# Designing a minibinder against a GspG domain protein

The target is a protein from Bacteria division TA06 that contains the C-terminal domain of the type II secretion system protein GspG. The sequence used here may be only one domain of it.

Target sequence: MHTPMARLTMTVLLASFSLGILGCREAKQEREMVEEALDIMISMPEKTRVVADLAAIRREIELYRVHHNGSYPSSLKDLPLNLHYPDEYNYDPRTGKVSSTHYPTL

The starting binder has 75 residues, with two helices joined by a long loop.

Starting sequence: SRAEIARLKRRIRHTITQLKRLDQAIPPEPDPDDPDEDNTPVDVSDGAAEAAAMMRLLPKLRRLLIRFLRARAAA

A model of the two together, with the target as the first chain:
């Protein structure tokens, strides 16, 4: 008599514990999603602005060359640019190459 | 509602994935839960186009996240 009741009680307790664990798992997954979204929103905008700046600089250098018999501008200040980070680029006027201080491989 | 929250989670996860793909120079895929989104192919070899895609998706991620948090607080 008491042995079947103890087994039923234990089964109910184990089932209740398992349901609680599933609820914690869903909350953990949502927290991880939110943390990942926040990490992206904090870290990715700077790189995106650098990609955009480099694209703008390279386009204006090529336009300058078209209008100046293939010559490179002497300085980035000669170009009609509105950069997110005006002071963070290295420019070689002999080669026309530009790179970012923070992201040198872009 | 539960359906709204589930849809927001799908859209957030999808948008995160597309931003990671753009960061790796892999073309993004359309959001299946947003039929009105511009699906013009992104040329990821063009830095201007890649940056423009990222600049559109980052505010979208922010808006979706705010809506999700508000919906969760109301539940």
């Amino acid at each position: 008599m008491h042995t079947p009741m103890a087994r039923l009680t234990m089964t109910v307790l184990l089932a209740s514990f398992s349901l609680g664990i599933l609820g914690c798992r869903e909350a953990k997954q949502e927290r991880e999603m939110v943390e990942e979204a926040l990490d992206i929103m904090i870290s990715m905008p700077e790189k995106t602005r650098v990609v955009a700046d480099l694209a703008a600089i390279r386009r204006e250098i090529e336009l300058y060359r078209v209008h100046h018999n293939g010559s490179y501008p002497s300085s980035l200040k000669d170009l009609p640019l509105n950069l997110h980070y005006p002071d963070e680029y290295n420019y070689d006027p002999r080669t026309g190459k530009v790179s970012s201080t923070h992201y040198p491989t872009l | 509602s539960r359906a709204e929250i589930a849809r927001l989670k799908r859209r957030i996860r999808h948008t995160i994935t597309q931003l990671k793909r753009l960061d790796q120079a892999i073309p993004p895929e359309p959001d299946p839960d947003d039929p009105d989104e511009d699906n013009t192919p992104v040329d990821v070899s063009d830095g201007a186009a890649e940056a423009a895609a990222m600049m559109r998706l980052l505010p979208k991620l922010r808006r979706l996240l705010i809506r999700f948090l508000r919906a969760r607080a109301a539940a």

The site on the target is helical. Glu26 and Glu30 make one end acidic, and a largely hydrophobic stretch follows, formed by Met33, Val34, Ala37, Leu38, Ile40, Met41, Met44 and Pro45, with Glu36 and Lys47 alongside. Thr48, Val51, Ala52 and Ala55 form the far end.

All structures and changes in binding described here come from computation, not experiment. Each design is made from and compared with the reference, meaning the best design so far, which at first is the starting binder.

## The hydrophobic stretch and its acidic end

The first design is M54S+F68Q, both in the binder's second helix. Met54 rests on the target's Thr48, while Phe68 lies against its Glu30, Met33 and Val34. Predicted binding is far weaker, and the swaps are dropped. No reliable bound arrangement emerges. Smaller polar side chains probably cover these surfaces poorly, though the loss cannot be assigned to either swap alone.

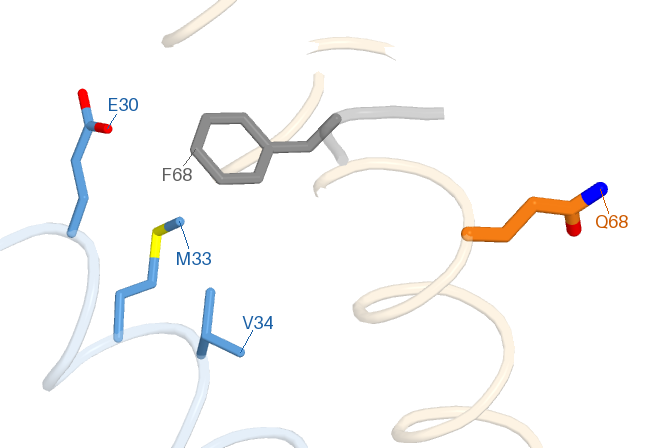
F68Q near target Glu30, Met33 and Val34, with the variant laid onto the earlier pose; the old side chain is gray, the new one orange and the target's residues blue. The close-ups each come from a single predicted structure, whose polar contacts are dashed; a bond that most other predictions lack is treated as absent in the text.

L61K changes a second-helix leucine that sits against the target's Ala37, Ile40 and Met41. This design is predicted to bind much more weakly and is set aside. Again the model finds no convincing placement for the binder. Lysine would bring a charge into a nonpolar patch, where the cost of shedding water is unlikely to be repaid.

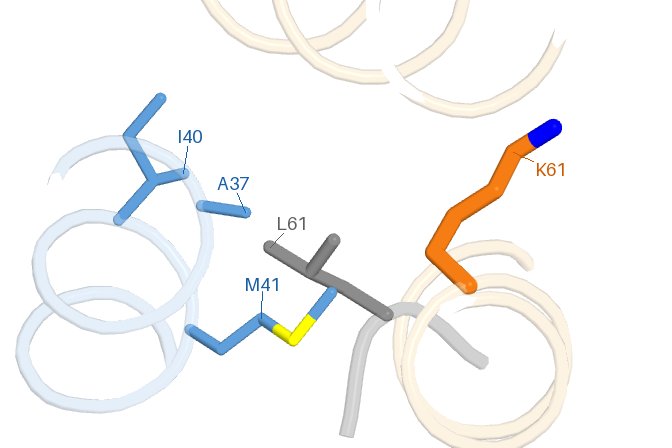
L61K beside target Ala37, Ile40 and Met41.

In the binder's first helix, I16M replaces an isoleucine touching the target's Glu36, Ala37 and Ile40. Predicted binding is essentially unchanged, so the reference stays. Methionine meets the same residues, although binder Lys20 no longer packs against target Glu36, nor binder Asp23 against target Met44. The position seems to accept either a branched or a flexible hydrophobic side chain.

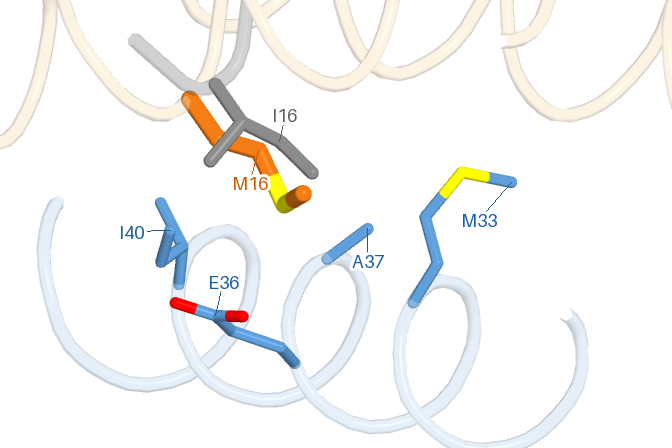
I16M with target Met33, Glu36, Ala37 and Ile40.

L61W puts a large aromatic ring in place of the leucine facing target Ala37, Ile40 and Met41. The design is predicted to bind far more weakly, and leucine stays. Tryptophan reaches Ala37 and Met41 but misses Ile40. Binder Leu65 also loses target Val34 and Leu38, and binder Asp23 loses target Met44. Hydrophobicity alone appears insufficient here, since the ring may be too bulky to let its neighbors settle.

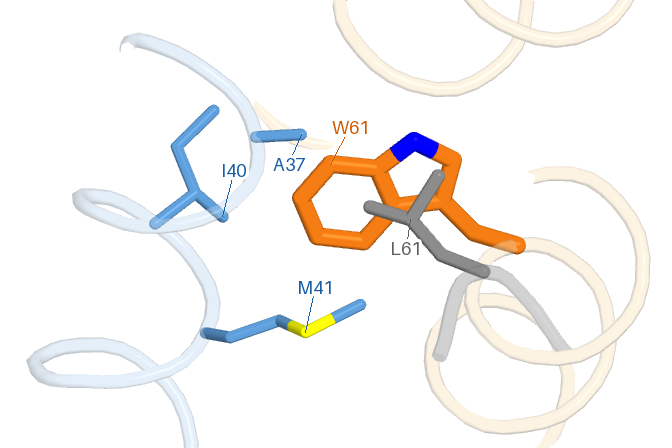
L61W among target Ala37, Ile40 and Met41.

F68H exchanges the binder's phenyl ring over target Glu30, Met33 and Val34 for an imidazole. Much weaker binding is predicted, and the swap is discarded. Histidine makes no lasting contact, and the binder shifts. Its Arg13 trades packing on target Met33 for a salt bridge with Glu36, while its Leu19 leaves target Met44. A smaller, more polar ring probably cannot hold this end in place.

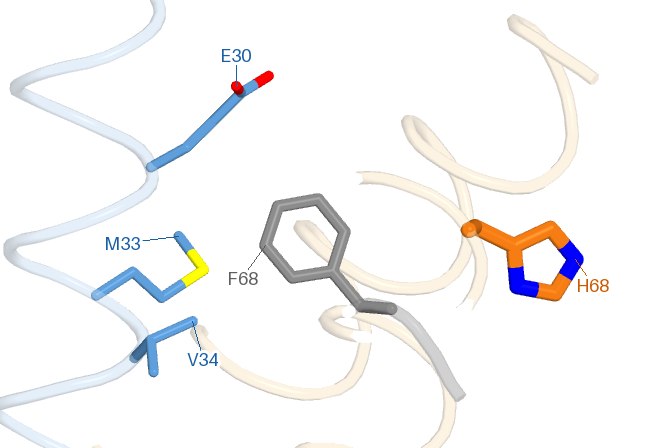
F68H with target Glu30, Met33 and Val34.

I12Y+R13L alters neighboring first-helix residues that both touch the target's Met33. The pair is predicted to bind much more weakly and is not kept. Tyr12 packs against target Met33 and Ala37 and hydrogen-bonds to the Met33 backbone, whereas Leu13 has no persistent partner. In the binder's other helix, Leu61, Leu65 and Phe68 lose target Met41, Leu38 and Met33, respectively. Whichever swap is responsible, the new hydrogen bond apparently does not make up for the disturbed packing.

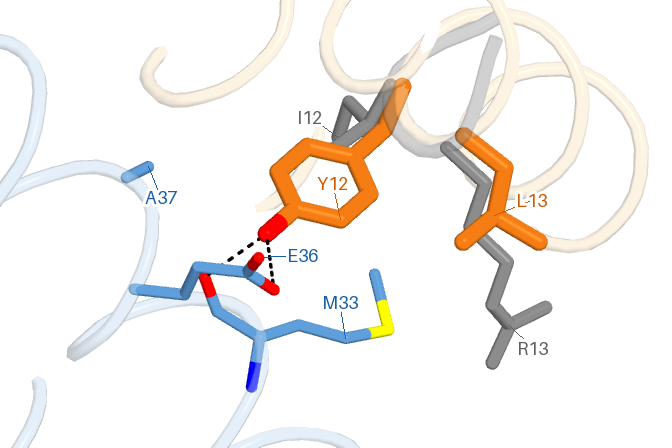
I12Y+R13L near target Met33, Glu36 and Ala37, with the old binder laid onto the new pose.

K9R+F68P changes both helices at the acidic end. Binder Lys9 forms salt bridges with target Glu26 and Glu30 and packs on Glu30 and Met33, while binder Phe68 covers target Glu30, Met33 and Val34. Predicted binding falls sharply, leaving the reference as it is. No dependable complex is modelled. Arginine preserves the charge, but proline removes the ring and tends to break helices. Proline is therefore the likelier cause, although the swaps are not tested separately.

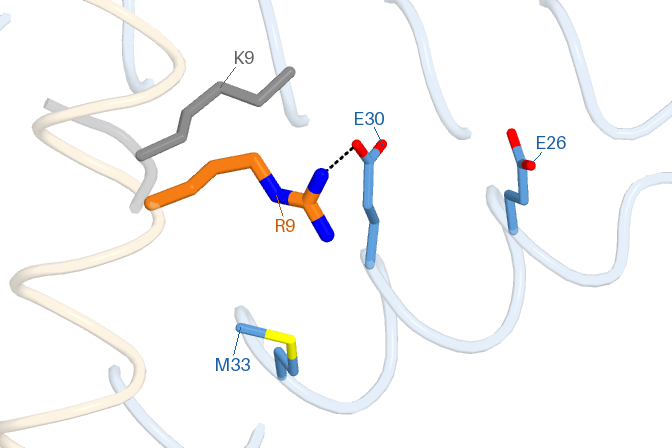
K9R beside target Glu26, Glu30 and Met33.

## The rim of the site

M55K replaces a second-helix methionine that leans on the target's Thr48. The design is predicted to bind about as tightly as the reference and is not adopted. Lysine keeps the contact, presumably using its hydrocarbon stem while its charged tip stays in water.

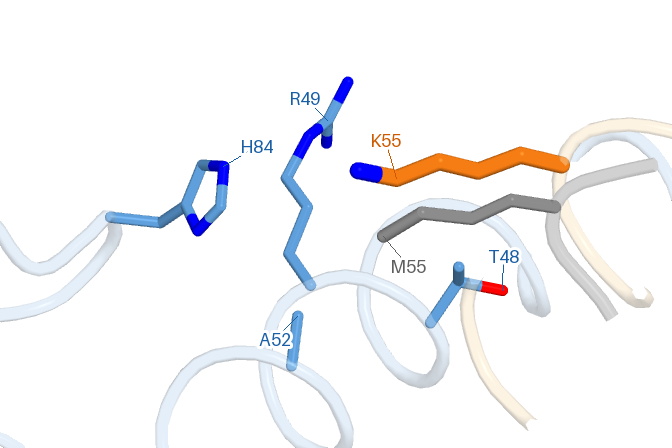
M55K with target Thr48, Arg49, Ala52 and His84.

Further along that helix, R62Y replaces an arginine resting on target Met41. There is no appreciable change in predicted binding, and arginine remains. Tyrosine lies against the same methionine, which suggests that this contact depends on side-chain surface more than on charge.

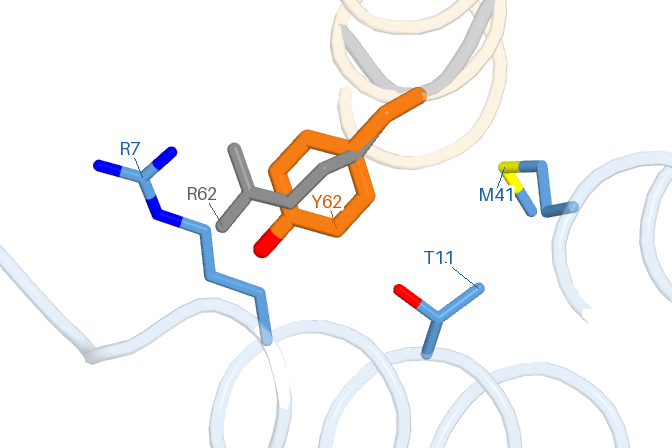
R62Y with target Arg7, Thr11 and Met41, with the old binder laid onto the new pose.

A48M lengthens a second-helix residue that only grazes the target's Ala55. Predicted binding stays about level, so the swap is left out. Methionine does reach target Ala52 and Ala55, but such peripheral packing may be worth little once a flexible side chain has to be held still.

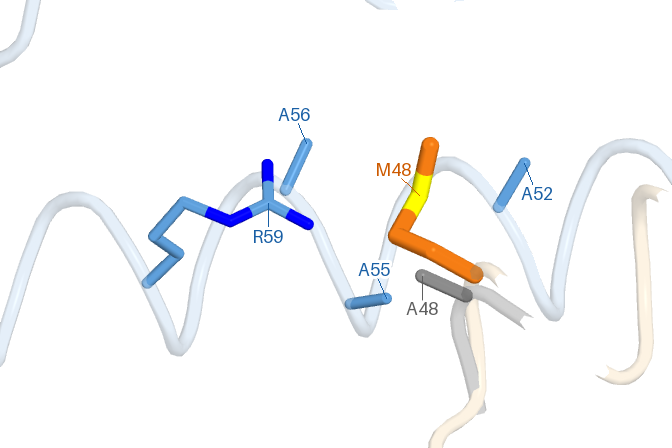
A48M near target Ala52, Ala55, Ala56 and Arg59.

M55R returns to the binder methionine on target Thr48. This design is predicted to bind more tightly and becomes the reference. Arginine still touches Thr48, and the differences appear elsewhere. Binder Ile26 meets target Val51, binder Asp46 meets target Ala55, and the backbone of binder Glu29 hydrogen-bonds to that of target Thr105. Binder Ala51 loses target Ala52. Since lysine gives no gain, positive charge alone is an unlikely explanation, and arginine may instead favor a subtly different seating of the binder.

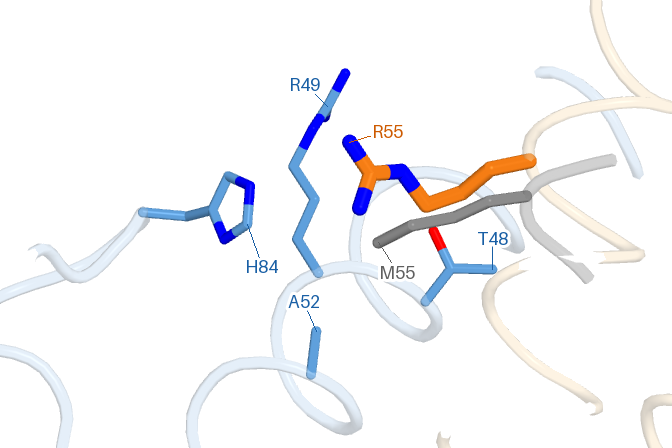
M55R with target Thr48, Arg49, Ala52 and His84.

## The middle of the site

L61H replaces the binder leucine that, in the new reference, touches target Ala37 and Ile40. The prediction is for far weaker binding, and the swap is rejected. Histidine hydrogen-bonds to the backbone of target Ala37 and packs on Ala37 and Met41, but not Ile40. The salt bridge from binder Lys9 to target Glu26 disappears, as do the recent contacts of binder Ile26 and Glu29. Taken with lysine and tryptophan, this suggests that the position needs both the nonpolar character and the shape of leucine.

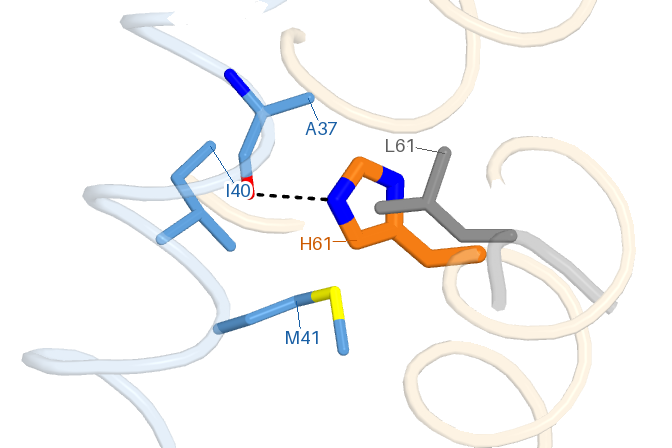
L61H among target Ala37, Ile40 and Met41, with the old binder laid onto the new pose.

## The binder's tip, loop and edges

R2E reverses a charge at the start of the first helix, where arginine has no regular contact with the target. The design is predicted to bind more weakly and is not retained. Glutamate makes no steady contact either, yet binder Ile26, Glu29 and Asp46 lose the partners they gained with M55R. A more negative binder might suit the acidic end of the site less well, but local contacts do not explain the result.

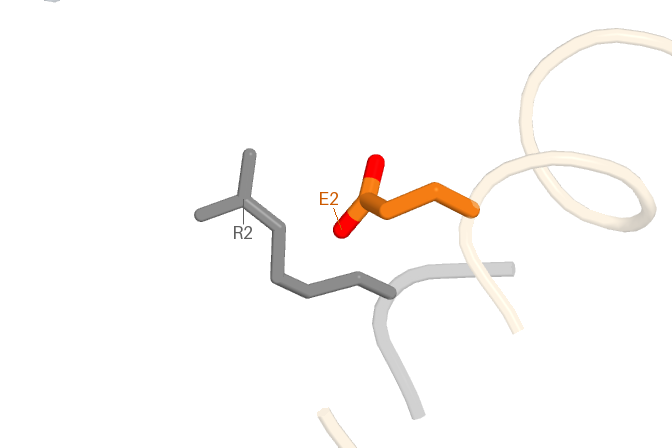
R2E, with no target residue close enough to be drawn.

In the binder's loop, P28E replaces a proline that just brushes target Thr105. Predicted binding is much weaker, so proline stays. Glutamate finds no stable partner. The contacts of binder Ile26, Glu29 and Asp46 vanish here too, although binder Ala51 regains target Ala52. Proline restricts the backbone, and removing it may leave the loop less well organized.

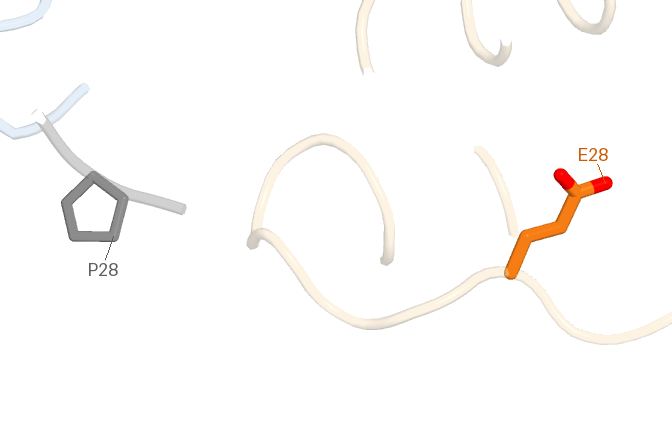
P28E, with no target residue near enough to show.

Q24N+E50L changes a residue in each helix, neither of which consistently touches the target. The pair is predicted to bind more tightly and is carried forward with M55R as the reference. Asn24 remains out of contact, while Leu50 packs against target Val51, and binder Ala51 recovers target Ala52. Leucine against valine is a plausible source of the gain, but no design separates the swaps. The contacts of binder Ile26, Glu29 and Asp46 are lost once more, so they seem dispensable.

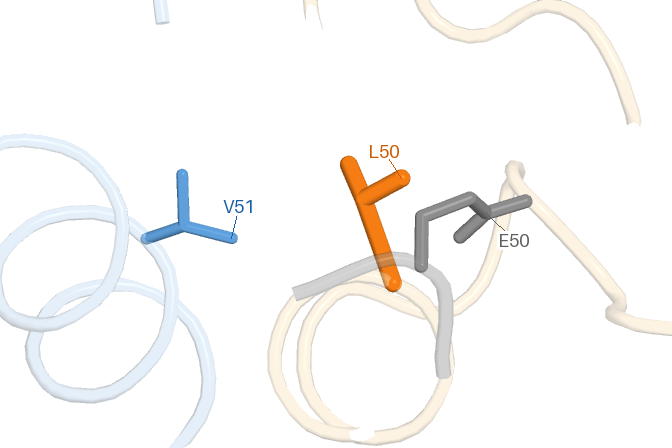
E50L beside target Val51.

## Along the second helix

L65T shortens the binder side chain that covers target Val34 and Leu38. The design is predicted to bind about as well as the reference, which is retained. Threonine touches target Met41 instead, and binder Leu61 loses its own contact with that residue. Local repacking seems able to absorb a smaller side chain here.

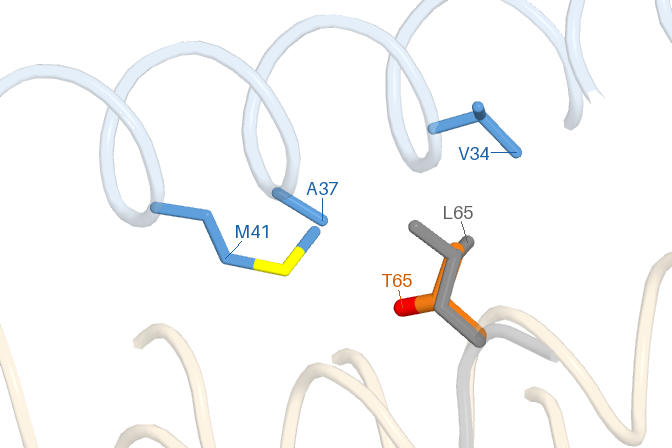
L65T near target Val34, Ala37 and Met41, with the old binder laid onto the new pose.

I12S+L65P replaces binder Ile12, on target Met33, and binder Leu65, on target Val34 and Leu38. Far weaker binding is predicted, and neither swap is kept. The model cannot place this binder with any certainty. Because threonine is tolerated at position 65, reduced size there is probably not the whole story. Proline may distort the helix, serine may leave Met33 uncovered, or both may contribute.

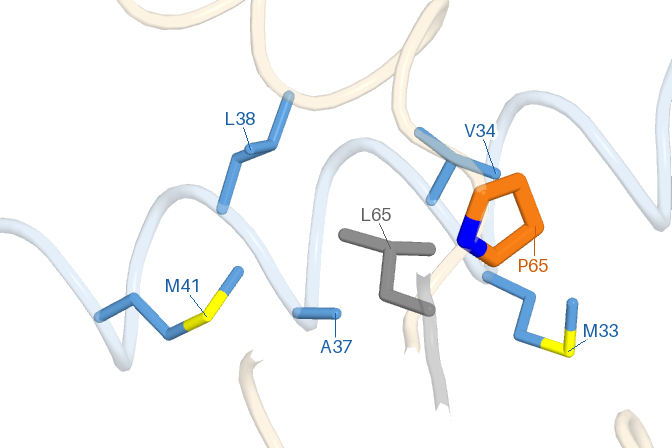
L65P with target Met33, Val34, Ala37, Leu38 and Met41, with the variant laid onto the earlier pose.

P59A replaces a proline inside the second helix that has no sustained contact with the target. This design is predicted to bind more tightly and takes over as the reference. Alanine adds no contact, and binder Lys20 stops packing on target Glu36 while keeping their salt bridge. The benefit is probably indirect. Alanine restores a backbone hydrogen-bond donor and may steady the helix between binder Leu58 and Leu61, which both face the target.

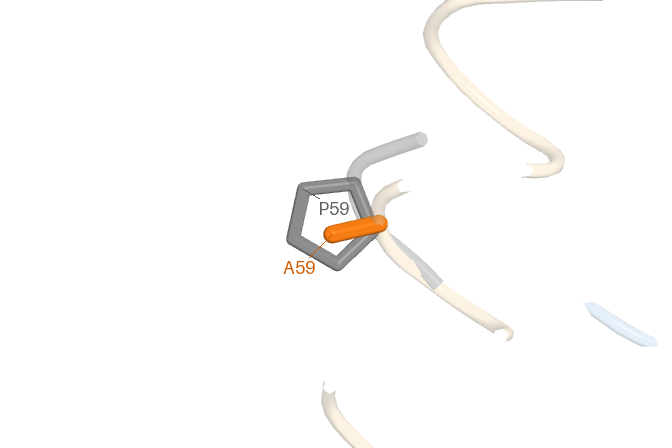
P59A, with no target residue close enough to appear.

## The complete interface

The best design overall is this last one, Q24N+E50L+M55R+P59A. It is predicted to bind far more tightly than the starting binder, and its interface is modelled with confidence.

Final sequence: SRAEIARLKRRIRHTITQLKRLDNAIPPEPDPDDPDEDNTPVDVSDGAALAAAMRRLLAKLRRLLIRFLRARAAA

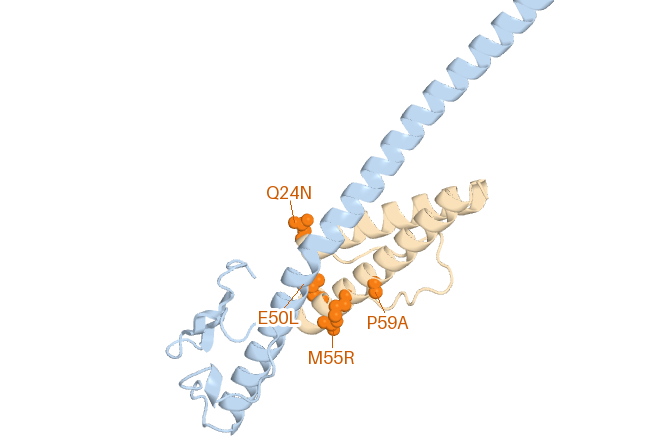
The whole final complex, with the target pale blue, the binder pale orange and side chains that differ from the start shown as orange spheres.

The predictions favor two well-formed helices that cover the target's hydrophobic stretch. The clearest preferences are for binder Leu61 against target Ala37, Ile40 and Met41, and binder Phe68 against target Glu30, Met33 and Val34. Binder Ile12, Ile16, Leu19, Met54, Leu58 and Leu65 complete the nonpolar face, with methionine tolerated at 16 and threonine at 65. Complementary charges border it: binder Lys9 and Arg72 pair with target Glu26 and Glu30, binder Lys20 with target Glu36, and binder Asp23 with target Lys47.

Away from that core, the predictions favor binder Leu50 beside target Val51 (tested only together with Asn24), alanine at 59 and arginine at 55, although Arg55 has no steady target contact in the final model. They also favor keeping binder Arg2 and Pro28. They argue against charged, polar or oversized side chains at 61, polar replacements at 68, and probably proline within the second helix. Extra contacts or hydrogen bonds bring no assured gain in predicted binding, especially when they displace the central packing.